# Substitutions in a minibinder designed against a KOW domain-containing protein

The starting design is a 93-residue minibinder that lays three β-strands against a KOW domain-containing protein from Burkholderiaceae. All structures are computed, and each change in binding reflects a model's assessment of the interface, not a measurement.

Target: MQVNTFRTGDKVMVVAKDEFYAYIDGWRGRVGSRDGLPDGYVRVECVDEGIDKQFFVPCDQVALLVGR

Starting design: SEKERSEEIKETVAEVIEEISEEYGGLTVEEVDEEIKEEMEEDIRRRVEKRLGLPAKVRVFKALSGGRPQVFALIKVQDGDNTVHSLLPIKLN

Modelled complex:
Amino acid sequence: MQVNTFRTGDKVMVVAKDEFYAYIDGWRGRVGSRDGLPDGYVRVECVDEGIDKQFFVPCDQVALLVGR
Amino acid sequence: SEKERSEEIKETVAEVIEEISEEYGGLTVEEVDEEIKEEMEEDIRRRVEKRLGLPAKVRVFKALSGGRPQVFALIKVQDGDNTVHSLLPIKLN
């Protein structure tokens, strides 16, 4: 089982590894609250054309954006 | 607005998940096998698509949350160029 090492507020990018997430591959956002999430999932909060959106993404499909 | 539409979609999905929880609530997490997962996925997808008139994809899986095994539904509803994403527990025995 993958360990979720992300912290709330971390700058991240989606790095899709399957078709379910391909539509948001490369999207950037911030890690949201861990409340209620299954282990191994990250809440990724994004802004898309001025609209706040959230996605529930497996940890292995999320990458930390250092210095951003 | 897209925000209001997205919230309406999430609300409908939540209603479907409550209905699924009532229908399957007699099962324990351990009793949910692959056949039952597939049945739940198809049932959720059909209910969501019927009520919204929009395509949906559904994944049902087991995972720990707060140290407790649970069953979750991950629902992706396509509304034109907007994809609305929901992750909800299915309430079981």
């Amino acid at each position: 089982m993958q360990v979720n090492t992300f912290r709330t507020g971390d700058k991240v990018m989606v790095v899709a590894k399957d078709e379910f997430y391909a539509y948001i591959d490369g999207w950037r956002g911030r890690v949201g609250s861990r409340d209620g999430l299954p282990d191994g999932y990250v809440r990724v909060e994004c802004v898309d054309e001025g609209i706040d959106k959230q996605f529930f993404v497996p940890c292995d499909q999320v990458a930390l954006l250092v210095g951003r | 607005s897209e925000k209001e539409r997205s919230e309406e979609i999430k609300e409908t999905v939540a209603e479907v998940i409550e209905e699924i929880s009532e229908e399957y609530g007699g099962l324990t997490v351990e009793e949910v096998d692959e056949e039952i997962k597939e049945e739940m996925e198809e049932d959720i997808r059909r209910r969501v698509e019927k009520r919204l008139g929009l395509p949906a994809k559904v994944r049902v899986f087991k995972a720990l949350s707060g140290g407790r095994p649970q069953v979750f539904a991950l629902i992706k509803v396509q509304d034109g160029d907007n994809t609305v994403h929901s992750l909800l527990p299915i309430k079981l025995n």

On the binder's first strand, Arg59 rests on target Phe20, Phe61 and Ala63 meet target Pro38, and Leu64 forms a backbone hydrogen bond with target Asp39. On the second, Phe72 touches Pro38, while Leu74 and Lys76 lie against Phe20. On the third, His85 sits among target Phe20, Tyr21, Phe55 and Phe56, and Leu87 spans Pro38 and Phe56. Binder Glu2, in the first helix, forms a salt bridge with target Lys53.

Each step alters the binder and is compared with the parent sequence, the best design up to that point.

## 1. Lys57Met and Leu87Phe

Lys57Met with Leu87Phe is expected to reduce affinity sharply. In the parent, Lys57 only grazes target Glu19 and Phe20, whereas Leu87 lies against target Pro38 and Phe56. The variant cannot be placed reliably, so crowding by the larger ring is only a conjecture.

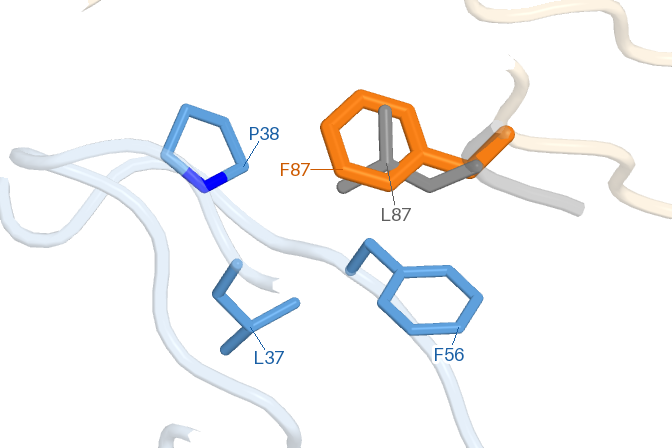
Leu87Phe near target Leu37, Pro38 and Phe56, with the old side chain gray, the new one orange and target residues blue. Throughout, dashed lines are the polar contacts of just the one model drawn; only those that persist from model to model count as bonds in the text.

## 2. Lys57Gln, Phe72Leu and Leu74Val

Lys57Gln, Phe72Leu and Leu74Val leave predicted affinity about the same. Gln57 settles against target Phe20, and the smaller Leu72 and Val74 still reach target Pro38 and Phe20, respectively, though binder Glu2 loses its salt bridge. Both second-strand sites appear to tolerate smaller nonpolar residues.

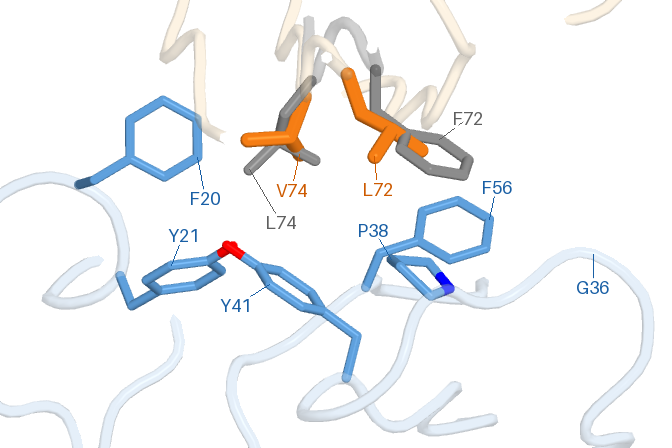
Leu74Val and Phe72Leu near target Phe20, Pro38 and Phe56.

## 3. Phe72Ile and Lys76Ile

Together, Phe72Ile and Lys76Ile are expected to reduce affinity, and the pose becomes uncertain. Phe72 contacts target Pro38 in the parent. Lys76 lies along target Phe20 and Tyr23 and donates a hydrogen bond to the Phe20 backbone, which an isoleucine side chain cannot do.

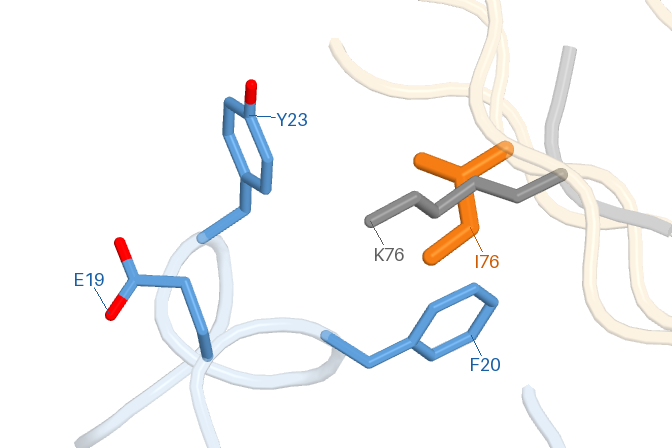
Lys76Ile near target Glu19, Phe20 and Tyr23.

## 4. Lys57Glu, Asp81Arg and His85Ala

Lys57Glu, Asp81Arg and His85Ala are expected to enhance affinity, and all three enter the parent sequence. Loop position 81, previously without a steady partner, gains a salt bridge to target Glu49, while Glu57 stays peripheral. Ala85 keeps contact with target Phe56 but gives up the histidine's other aromatic contacts and its hydrogen bond to the Phe56 backbone. The new charge pair or a less crowded fit could be responsible.

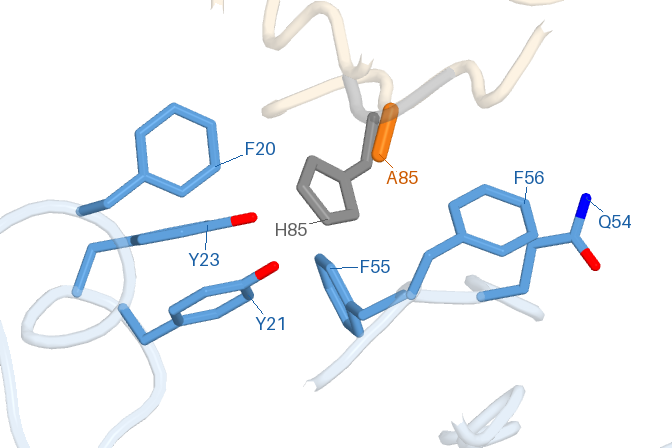
His85Ala near target Phe20, Tyr21, Phe55 and Phe56.

## 5. Phe72Trp and Thr83Val

Combining Phe72Trp with Thr83Val is expected to enhance affinity, and both are carried forward. The indole extends the contact at position 72 from target Pro38 to Gly36 and Leu37, and binder Ala63 regains contact with Pro38. Val83 meets target Tyr23 as threonine did, with a methyl replacing the hydroxyl. Either change plausibly improves nonpolar burial.

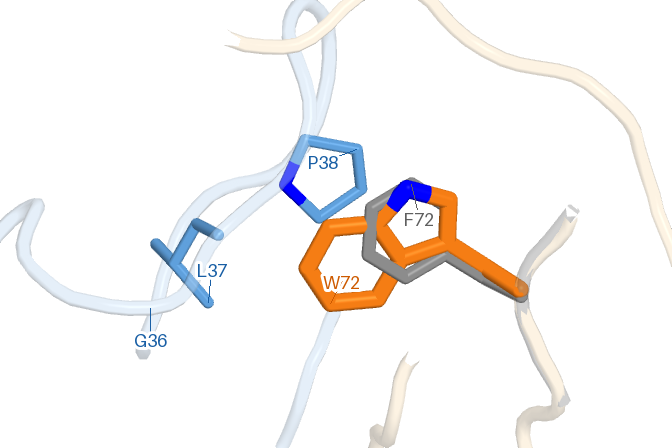
Phe72Trp near target Gly36, Leu37 and Pro38.

## 6. Arg59His and Ala63Ile

Arg59His plus Ala63Ile is expected to reduce affinity. His59 still touches target Phe20 but lacks the salt bridge that Arg59 now makes with target Asp18. Ile63 adds contact with target Tyr41, yet binder Phe61 leaves Pro38 and Leu64 loses its backbone bond to Asp39. Binder Ser65 bonds to Asp39 instead, suggesting that the extra bulk shifts the strand.

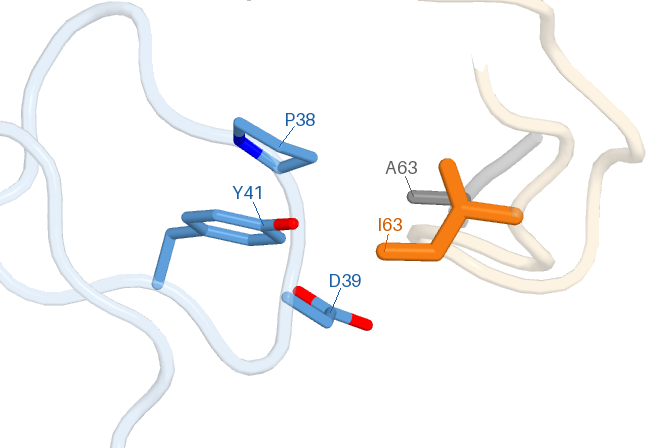
Ala63Ile near target Pro38, Asp39 and Tyr41.

## 7. Arg59Gly and Asn82Asp

Reduced affinity is expected from Arg59Gly with Asn82Asp. Glycine forfeits the bridge to target Asp18 and most contact with Phe20. On the third strand, Asp82 turns a hydrogen bond with target Lys53 into a salt bridge, but it also sits near target Asp48, where repulsion may offset the gain.

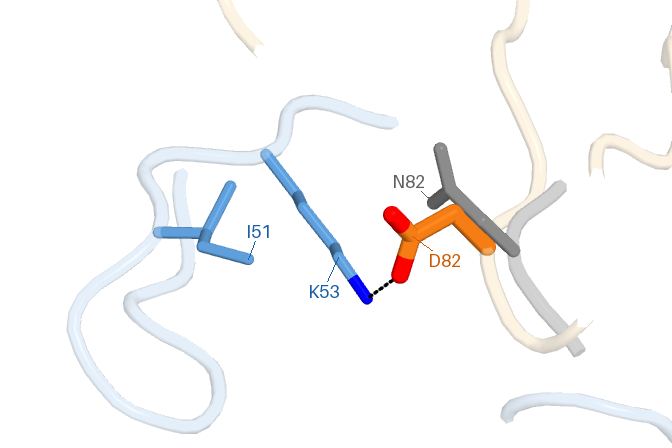
Asn82Asp near target Ile51 and Lys53.

## 8. Ser86Asn and Leu87Ala

Ser86Asn and Leu87Ala have little effect on predicted affinity. Position 86 only brushes target Phe56 with either side chain, and Ala87 keeps Phe56 while releasing Pro38. Binder Ala85 gains target Phe55 as Leu74 loses Phe56. The full reach of Leu87 thus seems dispensable here.

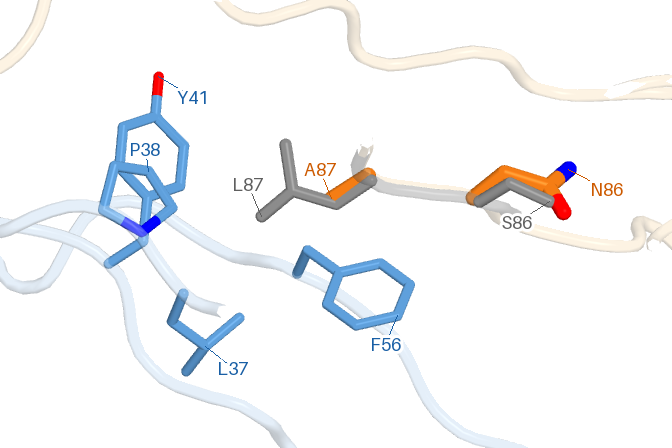
Leu87Ala and Ser86Asn near target Pro38, Tyr41 and Phe56.

## 9. Glu2Leu and Leu64Phe

With Glu2Leu and Leu64Phe, affinity is expected to stay essentially unchanged. Leu2 retains contact with target Ile51 without the bridge to Lys53. Phe64 loses target Met1 but preserves the bond to Asp39, which runs between backbones and needs no particular side chain.

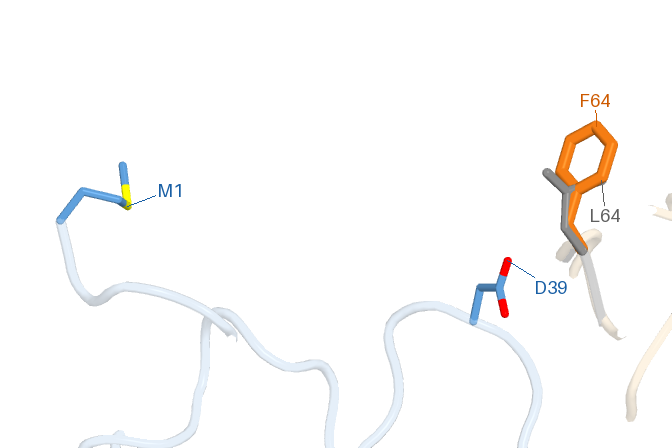
Leu64Phe near target Met1 and Asp39.

## 10. Lys10Ser and Ala85Trp

The pair Lys10Ser and Ala85Trp is expected to reduce affinity. Helix position 10 loses only a glancing contact with target Gln54. Trp85 reaches beyond target Phe56 to Phe20, Tyr21, Ile24 and Phe55, but binder Lys76 comes away from target Tyr23. A large ring here may disturb its neighbors more than its own contacts repay.

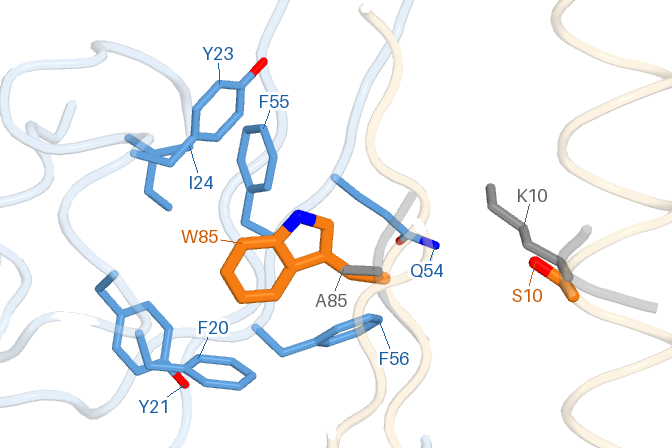
Ala85Trp and Lys10Ser near target Phe20, Tyr21, Gln54 and Phe56.

## 11. Arg59Leu, Ser65Gly and Lys76Arg

Arg59Leu, Ser65Gly and Lys76Arg are jointly expected to reduce affinity. Leu59 touches target Phe20 but cannot pair with Asp18. Gly65 abandons a faint contact with the target's Leu37–Asp39 loop, and binder Ala63 leaves Pro38. Arg76 keeps the hydrogen bond to Phe20 and the contact with Tyr23, but no longer rests on Phe20. These losses may add up.

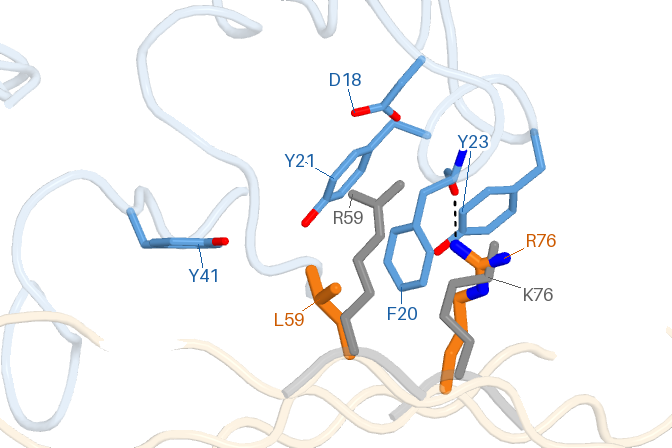
Lys76Arg and Arg59Leu near target Asp18, Phe20 and Tyr23.

## 12. Leu64Ile and Ser86Gly

No appreciable change in affinity is predicted for Leu64Ile with Ser86Gly. Ile64 drops target Met1 and holds the backbone bond to Asp39, while position 86 remains marginal beside target Phe56. Neither side chain appears to contribute much.

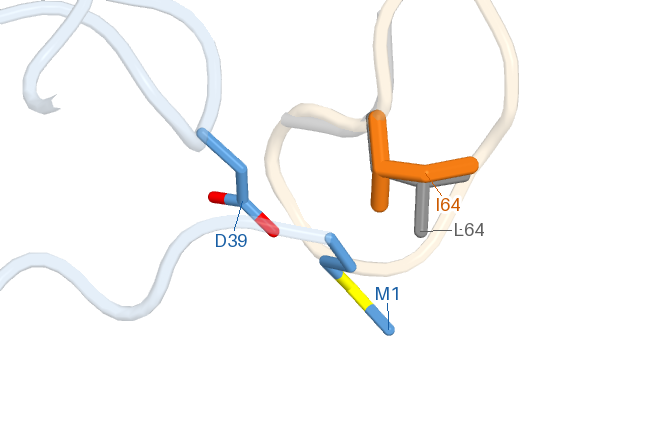
Leu64Ile near target Met1 and Asp39.

## 13. Arg59Asn and Leu74Asp

Arg59Asn with Leu74Asp is expected to reduce affinity greatly. Asn59 lacks the bridge to target Asp18. Asp74 stays on target Phe20 and gains a hydrogen bond to Tyr21, but both it and binder Ala85 lose target Phe56. Stripping water from a carboxylate among aromatic rings probably costs more than the new bond returns.

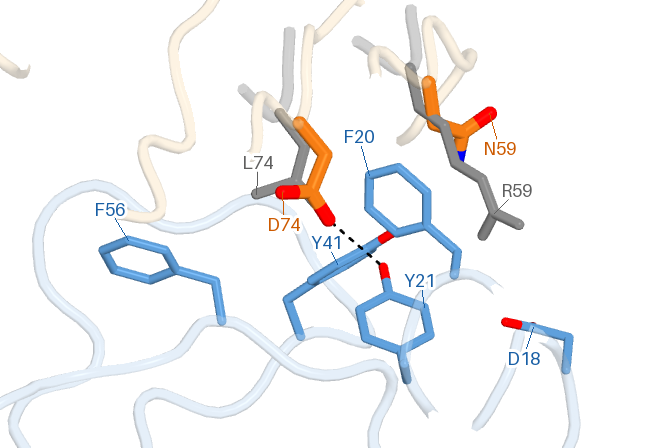
Leu74Asp and Arg59Asn near target Asp18, Phe20, Tyr21 and Phe56.

## 14. Trp72Arg and Lys76Phe

A large reduction in affinity is expected from Trp72Arg and Lys76Phe, and no dependable pose emerges. Arginine puts a charge where the indole covers target Gly36, Leu37 and Pro38, while phenylalanine removes the donor to the target Phe20 backbone. Either could undermine docking.

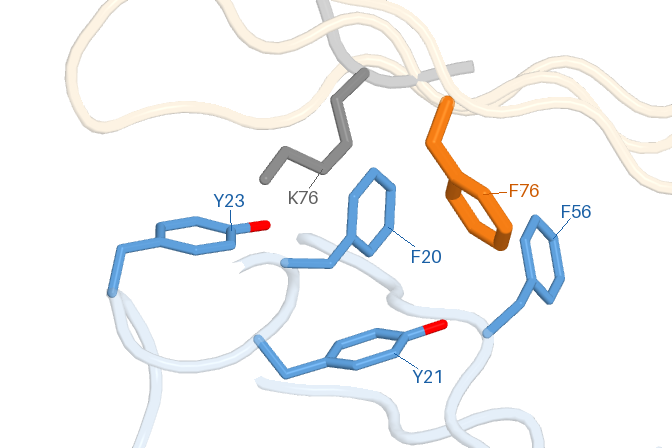
Lys76Phe near target Phe20, Tyr21 and Tyr23.

## 15. Lys76Trp and Leu87Phe

Introducing Lys76Trp and Leu87Phe is expected to reduce affinity. Trp76 adds contacts with target Tyr21, Ile24 and Phe55 but loses the hydrogen bond to Phe20. Phe87 spreads onto target Leu37 and Tyr41, while binder Phe61 leaves Pro38 and Asn82 releases target Lys53. The broader aromatic contact apparently fails to make up for these losses.

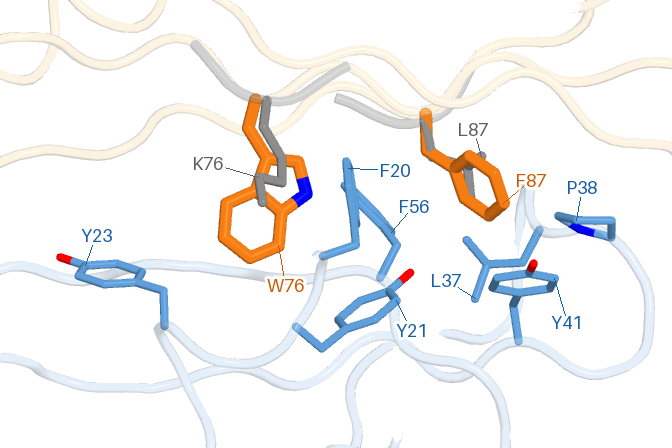
Lys76Trp and Leu87Phe near target Phe20, Tyr23, Pro38 and Phe56.

## 16. Ser65Lys and Leu87Glu

Ser65Lys and Leu87Glu are expected to reduce affinity severely, leaving the binder's placement unresolved. The parent's Ser65 merely skims the target loop, but Leu87 lies against target Pro38 and Phe56. That nonpolar setting is probably unsuited to a charge.

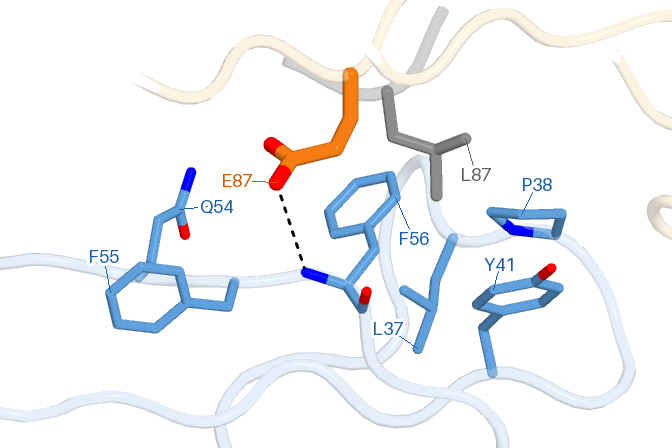
Leu87Glu near target Pro38, Tyr41 and Phe56.

## 17. Leu74Phe and Leu87Phe

Leu74Phe alongside Leu87Phe is expected to reduce affinity substantially. Phe74 trades target Phe56 for Tyr21, and Phe87 adds Tyr41. Although binder Gly66 gains a hydrogen bond to target Asp39, Phe61 loses Pro38 and Trp72 loses Gly36 and Leu37. The added rings seem to overfill the interface.

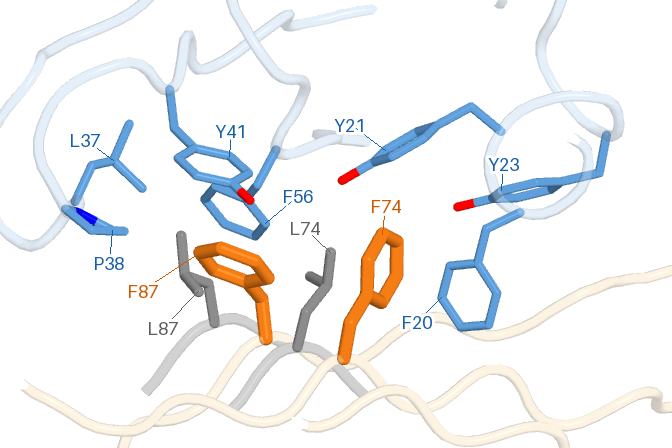
Leu87Phe and Leu74Phe near target Phe20, Tyr21, Pro38 and Phe56.

## 18. Phe61Val and Leu64Arg

Phe61Val with Leu64Arg is expected to enhance affinity, and both are retained. Val61 keeps target Tyr41 and releases Pro38, while Arg64 conserves the backbone bond to Asp39 but loses the leucine's packing. Binder Leu87 gains Tyr41, as Trp72 loses Leu37 and Leu74 loses Phe56. The contacts do not clearly explain the improvement, though relief of crowding is possible.

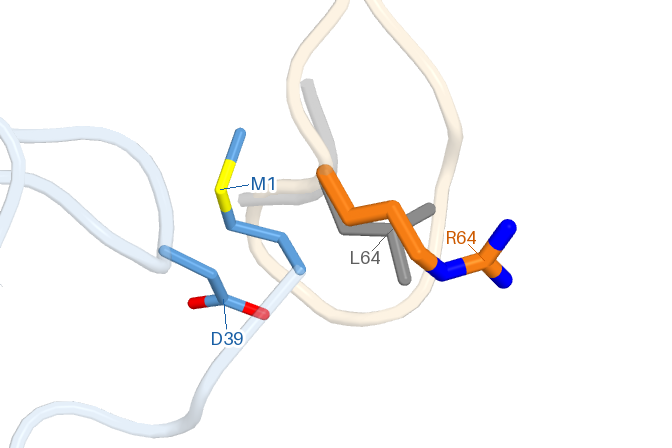
Leu64Arg near target Met1 and Asp39.

## The final design and what the target favors

The best design comes from step 18 and carries Lys57Glu, Phe61Val, Leu64Arg, Phe72Trp, Asp81Arg, Thr83Val and His85Ala. Its interface is confidently modelled, and its predicted affinity is far higher than at the start.

Final design: SEKERSEEIKETVAEVIEEISEEYGGLTVEEVDEEIKEEMEEDIRRRVEKRLGLPAEVRVVKARSGGRPQVWALIKVQDGRNVVASLLPIKLN

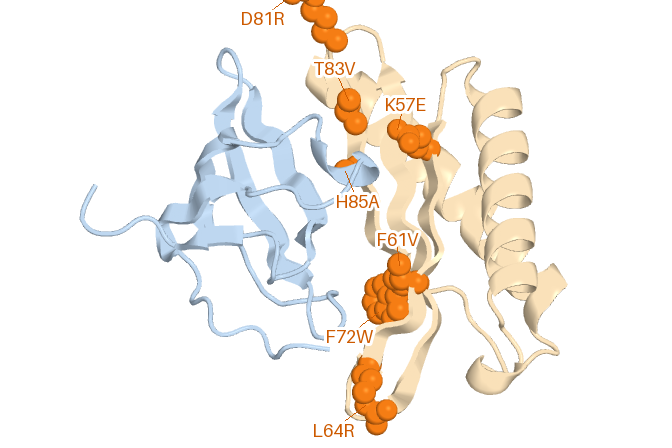
The final complex, with the target pale blue, the binder pale orange and side chains that differ from the start as orange spheres.

Because substitutions always came in groups, preferences at single positions are inferences. The predictions favor a sheet of modest nonpolar side chains over target Phe20, Tyr23, Pro38, Tyr41, Phe55 and Phe56: valine at binder positions 61 and 83, alanine at 63 and 85, and leucine or a smaller aliphatic residue at 74 and 87. Position 72 suits a large ring, with tryptophan covering target Gly36 and Pro38.

Polar anchors border this surface. Binder Arg59 pairs with target Asp18 and Lys76 bonds to the target Phe20 backbone, and every variant replacing either is predicted to bind more weakly. Binder Asn82 bonds to target Lys53, and position 64 meets target Asp39 through its backbone while accepting varied side chains. Binder positions 2 and 86 also seem permissive, and the Arg81 salt bridge does not persist in the final model.

The predictions disfavor charges at binder positions 72, 74 and 87, extra bulk at 63, and large aromatic rings at 74, 76, 85 and 87, even where those rings touch more of the target.